The starting design is a 65-residue minibinder that lays two helices against Ragulator complex protein LAMTOR5 and pairs a strand with the edge of its sheet.

Target sequence: MEKELDKHLEETMSNHGVLGTLCADHHGMCLGAKGSVSTEAAGMVTRLSELAGQLDPSSEEDPIICVESDASTLMIKKHDDITMAIHKAKVPT

Starting design: NSPSDRDRLDFERSLRAAEIALIAMLEAGAKDEGTPTVDGRRFLVRVVSASDPSARGIEEQSRRL

Predicted complex (target, then binder):
């Protein structure tokens, strides 16, 4: 499982524009981090996922947090008690 | 200057933007979007469903986990 997760993170890092990836468990512990993200962010990533879930607690699906700026897009999604964050660059200048 | 330092700082700002916006959304009673400013930079923070087309590519990567 852990080897497969690491390979998945490496594959994600090879996608166009991806600057960093992070996965955390439901306790906020880092399962893996590559690139622009730090392992210390795992707790915050998990907390943000929990906050997003509180916006509509009756929802059957976990929501996706999308953070856009002129520099990047950060997406955070929970799936099967694992939260993933993907940090992507905007189009190069 | 190192591009990795700039990218790491941008990641940290994006996390803080998300926190600010989510707290504001909860206080306002469930708006789906916020536009916080962090370190003089504006962010658009949205909470979307897994089926939203704008999130399709990133959502698909998350599903593979």

The binder's first helix covers a hydrophobic surface including target Met44, Leu48, Leu51 and Leu74. Its strand runs along target residues 64–68, and its second helix lies against target Met75 and Lys77. All structures and effects on binding described here come from computation, not experiment. Each trial modifies the parent sequence, the best design so far, and only improvements are carried forward.

## Trial 1

Binder Gln61, in the second helix, grazes target Ile86. What does Gln61→Glu do?

Prediction: The rank is essentially unchanged. Glu61 hydrogen-bonds to target His8, Thr12 and Asn15, but the cost of desolvating its charge may offset these bonds.

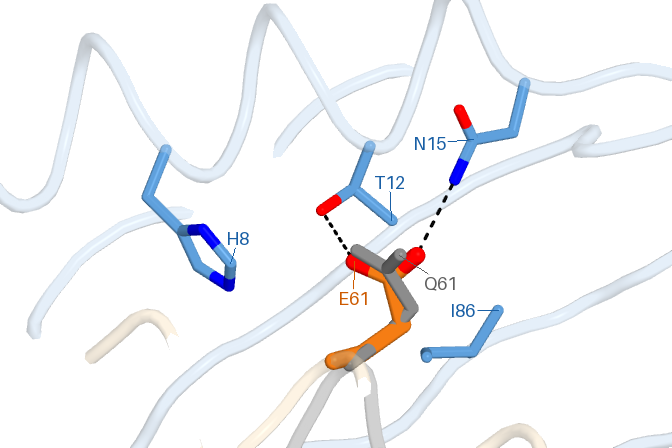
Gln61→Glu (old side chain gray, new orange) with target His8, Thr12, Asn15 and Ile86 (blue). Here and below, any dashes link polar atoms that lie close in one sampled model; the text counts only contacts that most of the models share.

## Trial 2

In the binder's first helix, Ser14 touches target Leu74, and Leu26 touches target Leu51, Gln54 and Leu55. Binder Leu44 and Arg46 pair with the target backbone, Arg46 also salt-bridging target Glu68. How do Ser14→Ile, Leu26→Arg, Leu44→Arg and Arg46→Lys fare?

Prediction: The design ranks about the same. Ile14 adds contact with target Val67 and Thr73, and Arg26 hydrogen-bonds to target Gln54, perhaps balancing the lost salt bridge. Backbone pairing survives.

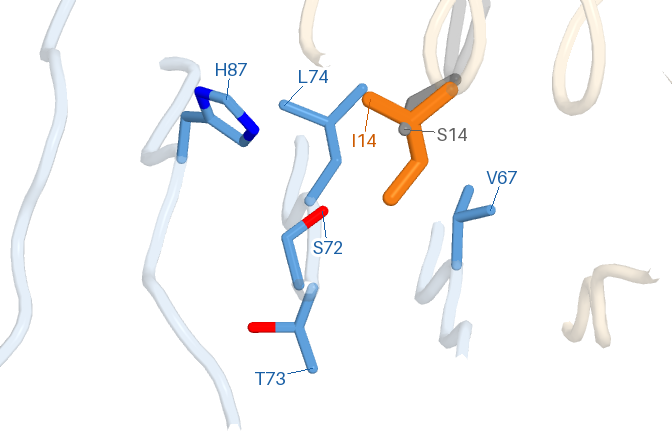
Ser14→Ile with target Val67, Thr73 and Leu74.

## Trial 3

Binder Leu15 rests on target Met44 and Leu74, and Leu26 on the target helix around Leu51. Do Leu15→Met and Leu26→Phe help?

Prediction: The rank hardly moves. Met15 also reaches target Val45 and Leu48, while Phe26 keeps leucine's partners. Binder Glu19 loses its salt bridge to target Arg47, possibly cancelling the extra packing.

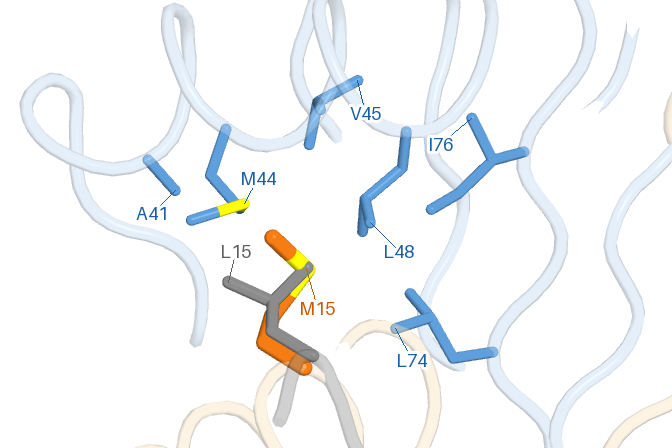
Leu15→Met with target Met44, Val45, Leu48 and Leu74.

## Trial 4

Binder Asp10, in the first helix, hydrogen-bonds to target Ser72 and His87; binder loop residue Arg41 has no steady target contact. What follows from Asp10→Ser and Arg41→Lys?

Prediction: The pair is computed to be neutral. Ser10 keeps both bonds, suggesting that they need no negative charge.

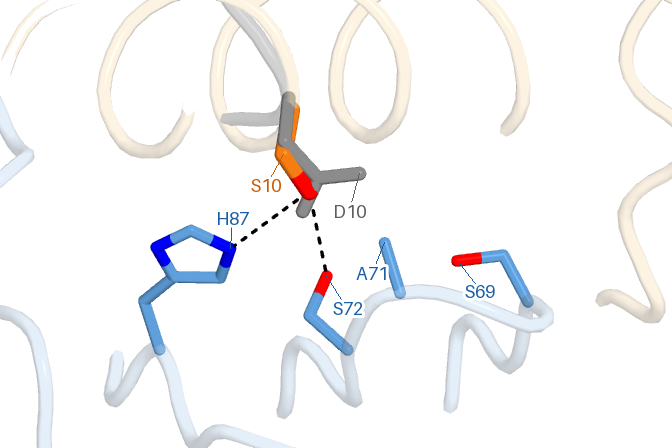
Asp10→Ser with target Ser72 and His87.

## Trial 5

Binder Ser49, just past the strand, makes no lasting target contact. Does Ser49→Thr matter?

Prediction: It ranks better and joins the parent sequence. Thr49 only brushes target Glu61 and Ile64, but binder Ile58 gains contact with target Ile76 and Lys77, and binder Arg8 bonds to target Gly35's backbone. The branched threonine may steady the loop leading to the second helix.

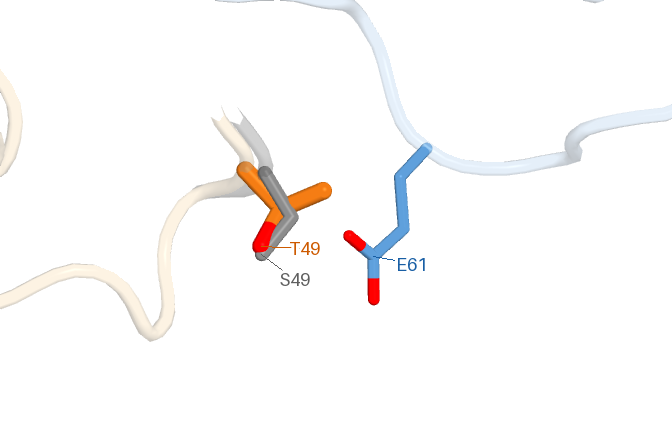
Ser49→Thr with target Glu61.

## Trial 6

Binder Glu60, in the second helix, has no regular target partner. How does Glu60→Arg rank?

Prediction: It ranks lower. Arg60 finds no partner either, and the contacts just gained by binder Arg8 and Ile58 disappear. The charge reversal may shift the helix in this sequence context.

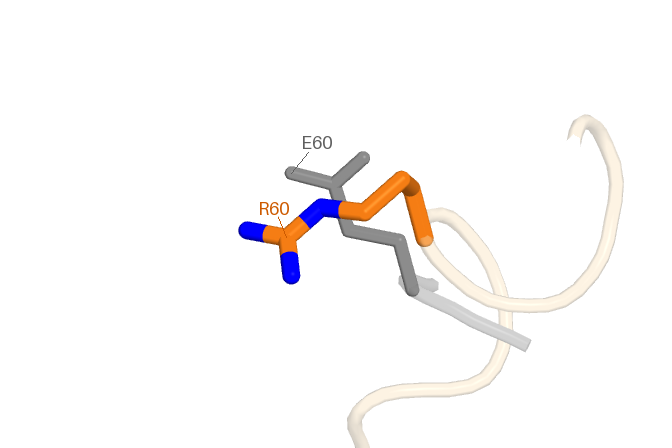
Glu60→Arg, with no target residue near enough to draw.

## Trial 7

Binder Ser14 sits against target Leu74, and binder Ile23 skims target Leu51. What happens with Ser14→Tyr and Ile23→Leu?

Prediction: The design ranks far worse. Tyr14 spreads across the target sheet and hydrogen-bonds to target Ser69 and Ser72, while Leu23 settles on target Leu51. Binder Asp10 loses its contacts, suggesting that the ring crowds this site, though neither replacement is tested alone.

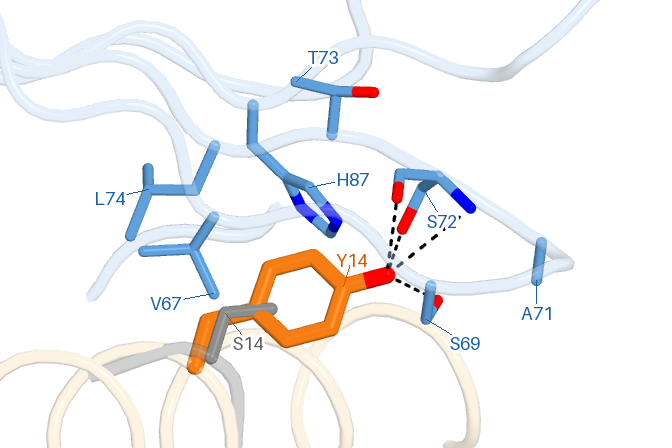
Ser14→Tyr with target Ser69, Ser72, Leu74 and His87.

## Trial 8

Binder Asp10 bonds to target Ser72 and His87, while Gly57 in the binder's second helix lacks steady contact. What do Asp10→Asn and Gly57→Leu do?

Prediction: They are computed to be favorable, and both are kept. Asn10 touches the target only lightly, whereas Leu57 lies against target Asn15, Ile86 and Lys88. New packing and leucine's greater helix propensity are plausible reasons, but the replacements' effects are not separated.

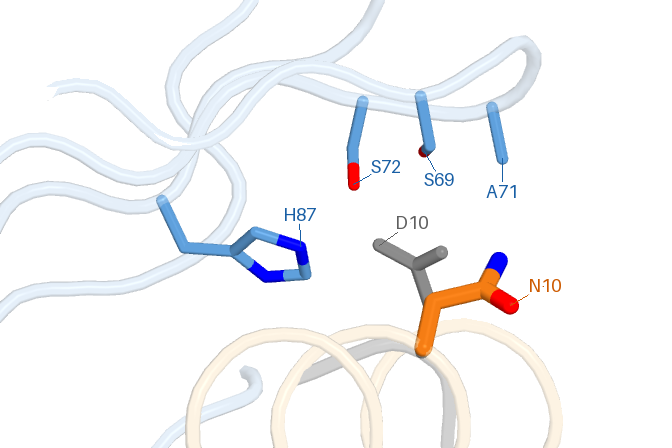
Asp10→Asn with target Ala71, Ser72 and His87.

## Trial 9

Binder strand residue Val48 pairs with target Ile64. Binder Gln61 now contacts target His8, Met84 and Ile86 and hydrogen-bonds to target Thr12. How do Val48→Met and Gln61→Ser fare?

Prediction: Together they rank worse. Met48 adds contact with target Cys66, but Ser61 gives up target Thr12 and Ile86, probably because it is too short to reach them.

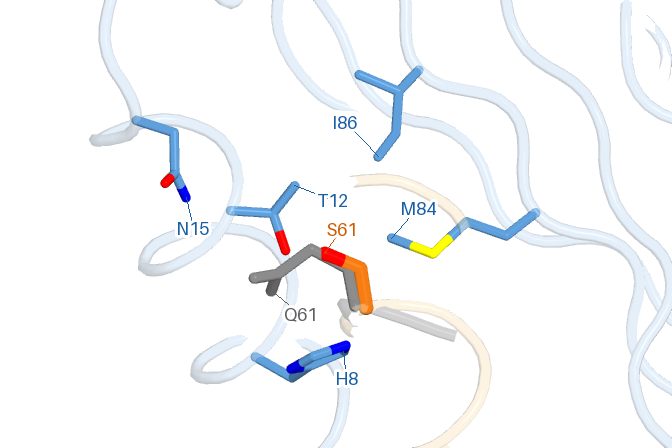
Gln61→Ser with target His8, Thr12, Met84 and Ile86.

## Trial 10

Binder Leu26 and Gln61 sit as before. Binder Ser62 grazes target Lys77, His79 and Met84, and binder Arg64 salt-bridges target Glu11. What comes of Leu26→Val, Gln61→Asn, Ser62→Leu and Arg64→Asn?

Prediction: The set is computed to be unfavorable. Leu62 packs more closely and Asn61 still bonds to target Thr12, but Val26 loses target Gln54 and Asn64 loses the salt bridge. Binder Leu65 also leaves target Cys23 and Ile82, so the binder's tail may be loosening.

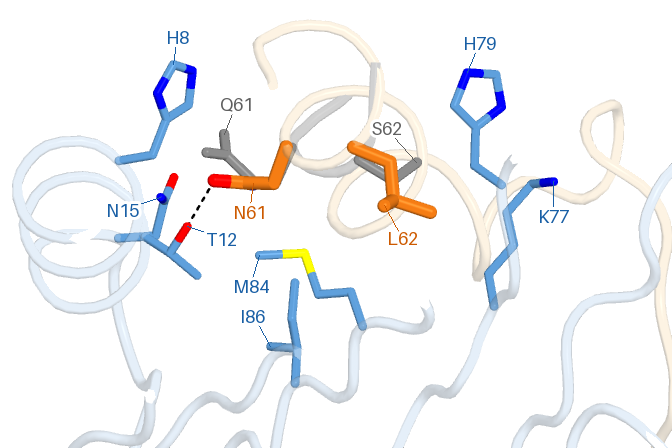
Gln61→Asn and Ser62→Leu with target Thr12, Lys77, His79 and Met84.

## Trial 11

Binder Asp7 touches target Leu19, binder Ala24 has no steady partner, and binder Leu26 and Gln61 lie by target Leu51 and Thr12 respectively. Do Asp7→Glu, Ala24→Arg, Leu26→Arg and Gln61→Ala change the rank?

Prediction: It stays about level. Glu7 keeps its contact, Arg24 gains none, and Arg26 bonds to target Gln54. Ala61 loses target Thr12 and Ile86, for which new hydrogen bonds from binder Asn10 may compensate.

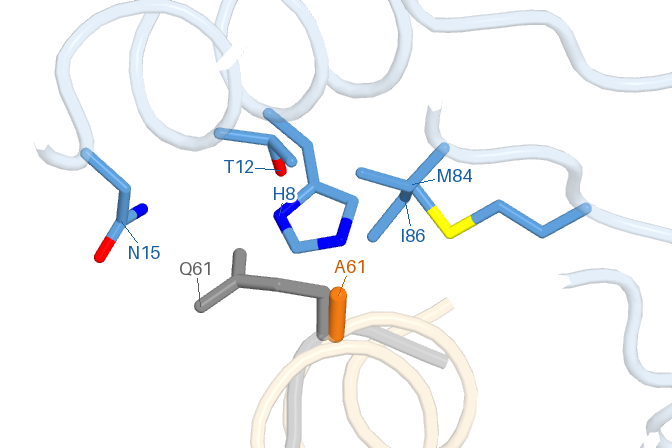
Gln61→Ala with target His8, Thr12, Met84 and Ile86.

## Trial 12

Binder Arg8 and Met25 touch target Ser36 and Leu55 respectively, binder Glu59 brushes target Lys77, and binder Gln61 bonds to target Thr12. What about Arg8→Ser, Met25→Ser, Glu59→His and Gln61→Leu?

Prediction: No appreciable change is computed. The first three keep their target neighbors, and Leu61 covers target His8, Thr12, Met84 and Ile86. Hydrophobic packing may substitute for glutamine's side-chain hydrogen bond.

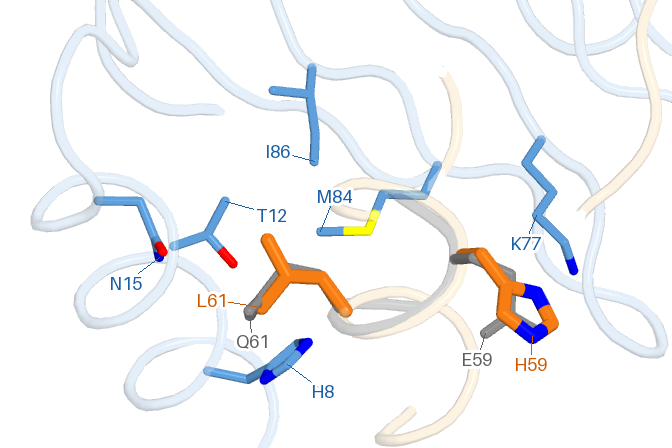
Gln61→Leu and Glu59→His with target His8, Thr12, Lys77 and Ile86.

## Trial 13

Binder Glu59 lightly touches target Lys77; binder Glu60 and loop residues Ala30 and Gly34 lack steady contacts. How do Ala30→Ile, Gly34→Ala, Glu59→Asp and Glu60→Arg rank?

Prediction: The design ranks higher, and all four enter the parent sequence. Asp59 salt-bridges target Lys77, Arg60 hydrogen-bonds to target Asn15, Ile30 grazes target Leu55, and Ala34 stays unengaged. The polar pairs may explain the gain. Since Arg60 alone ranks lower in trial 6, its effect seems to depend on context, perhaps on binder Leu57 or Asp59.

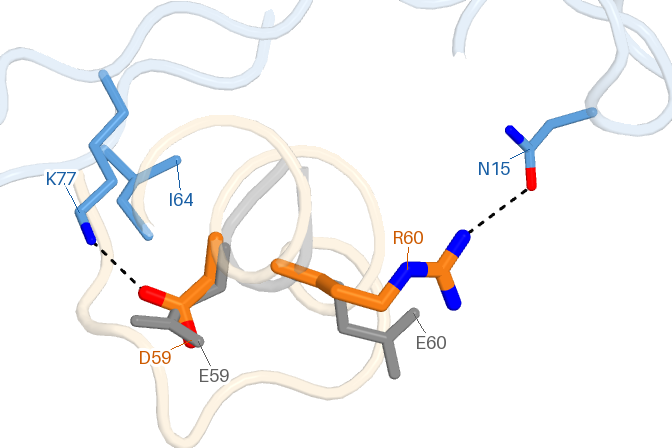
Glu59→Asp and Glu60→Arg with target Asn15, Ile64 and Lys77.

## Trial 14

Binder Phe11 nestles among target Val37, Ala41, Leu74 and His87. Binder Val47 touches target Leu55, and binder Gln61 and Ser62 flank target Met84. What do Phe11→Val, Val47→Pro, Gln61→Ser and Ser62→Asn bring?

Prediction: The combination ranks worse. Val11 loses target Ala41 and Leu74, and Ser61 loses bonds to target Glu11 and Thr12. These losses probably outweigh Pro47's contact with target Pro63 and Asn62's bond to target Lys77's backbone.

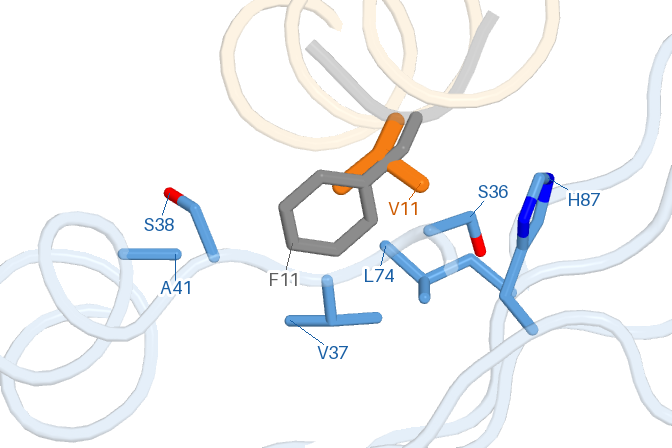
Phe11→Val with target Val37, Ala41, Leu74 and His87.

## Trial 15

Binder Leu15 spans target Met44 and Leu74, and binder Leu44 pairs with target Glu68. Binder Ser62 touches target Lys77 and Met84, and binder Arg64 target His8. How do Leu15→Tyr, Leu44→Arg, Ser62→Tyr and Arg64→Ser fare?

Prediction: They are computed to be strongly unfavorable. Tyr62 adds target His79 and Ile82, Ser64 bonds to target His8, and Arg44 keeps the pairing. However, Tyr15 loses target Leu74, so its larger, polar-tipped ring may fit poorly, although no single cause is isolated.

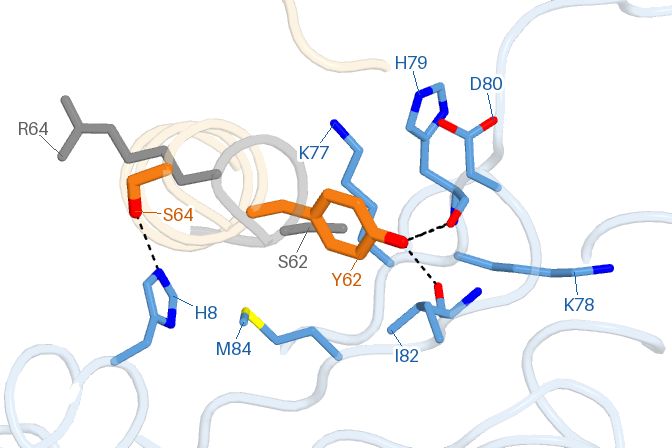
Ser62→Tyr and Arg64→Ser with target His8, Lys77, His79, Ile82 and Met84.

## Trial 16

Binder Leu26 still rests on target Leu51, Gln54 and Leu55. What does Leu26→Arg do alone?

Prediction: It ranks about equal to the parent sequence. Arg26 exchanges that packing for a hydrogen bond to target Gln54, apparently an even trade.

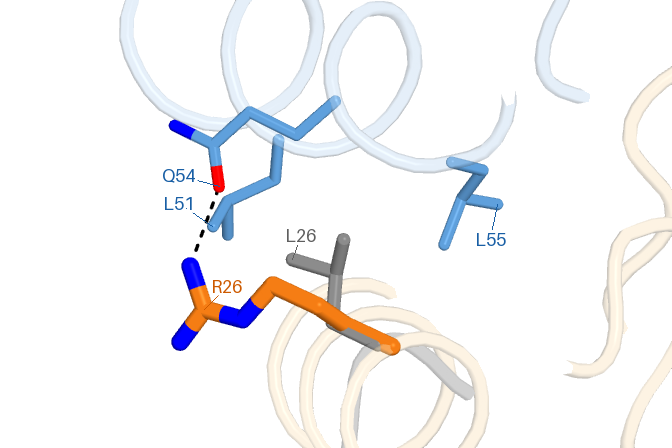
Leu26→Arg with target Leu51, Gln54 and Leu55.

## What the predictions favor

The best design comes from trial 13 and ranks far better than the start, with a confidently predicted interface. It carries Asp10→Asn, Ala30→Ile, Gly34→Ala, Ser49→Thr, Gly57→Leu, Glu59→Asp and Glu60→Arg.

Final design: NSPSDRDRLNFERSLRAAEIALIAMLEAGIKDEATPTVDGRRFLVRVVTASDPSARLIDRQSRRL

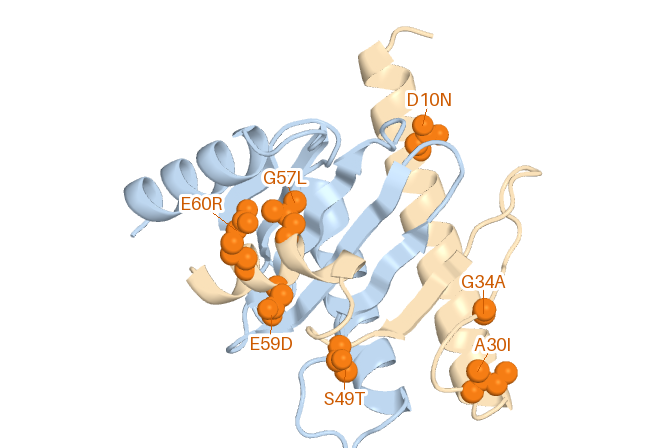
The final complex, with the target pale blue, the binder pale orange and replaced side chains as orange spheres.

On the binder's first helix, the predictions favor a hydrophobic face built on Phe11, Leu15 and Leu22, with Glu19 opposite target Arg47. Binder positions 10 and 26 tolerate variety. The strand pairs through the backbone of binder positions 44, 46 and 48, and threonine is preferred to serine at 49.

On the binder's second helix, they favor hydrophobic Leu57 and Ile58, Asp59 facing target Lys77, and Arg60 in that setting rather than alone. Binder position 61 accepts glutamine, glutamate, leucine and even alanine, so reach is not the whole story, yet both designs with serine there rank lower.

Though drawn from combined replacements, the rankings argue against shrinking binder Phe11, placing tyrosine at binder positions 14 or 15, or enlarging binder Ser62. Extra contacts often fail to improve predicted binding when existing ones are lost.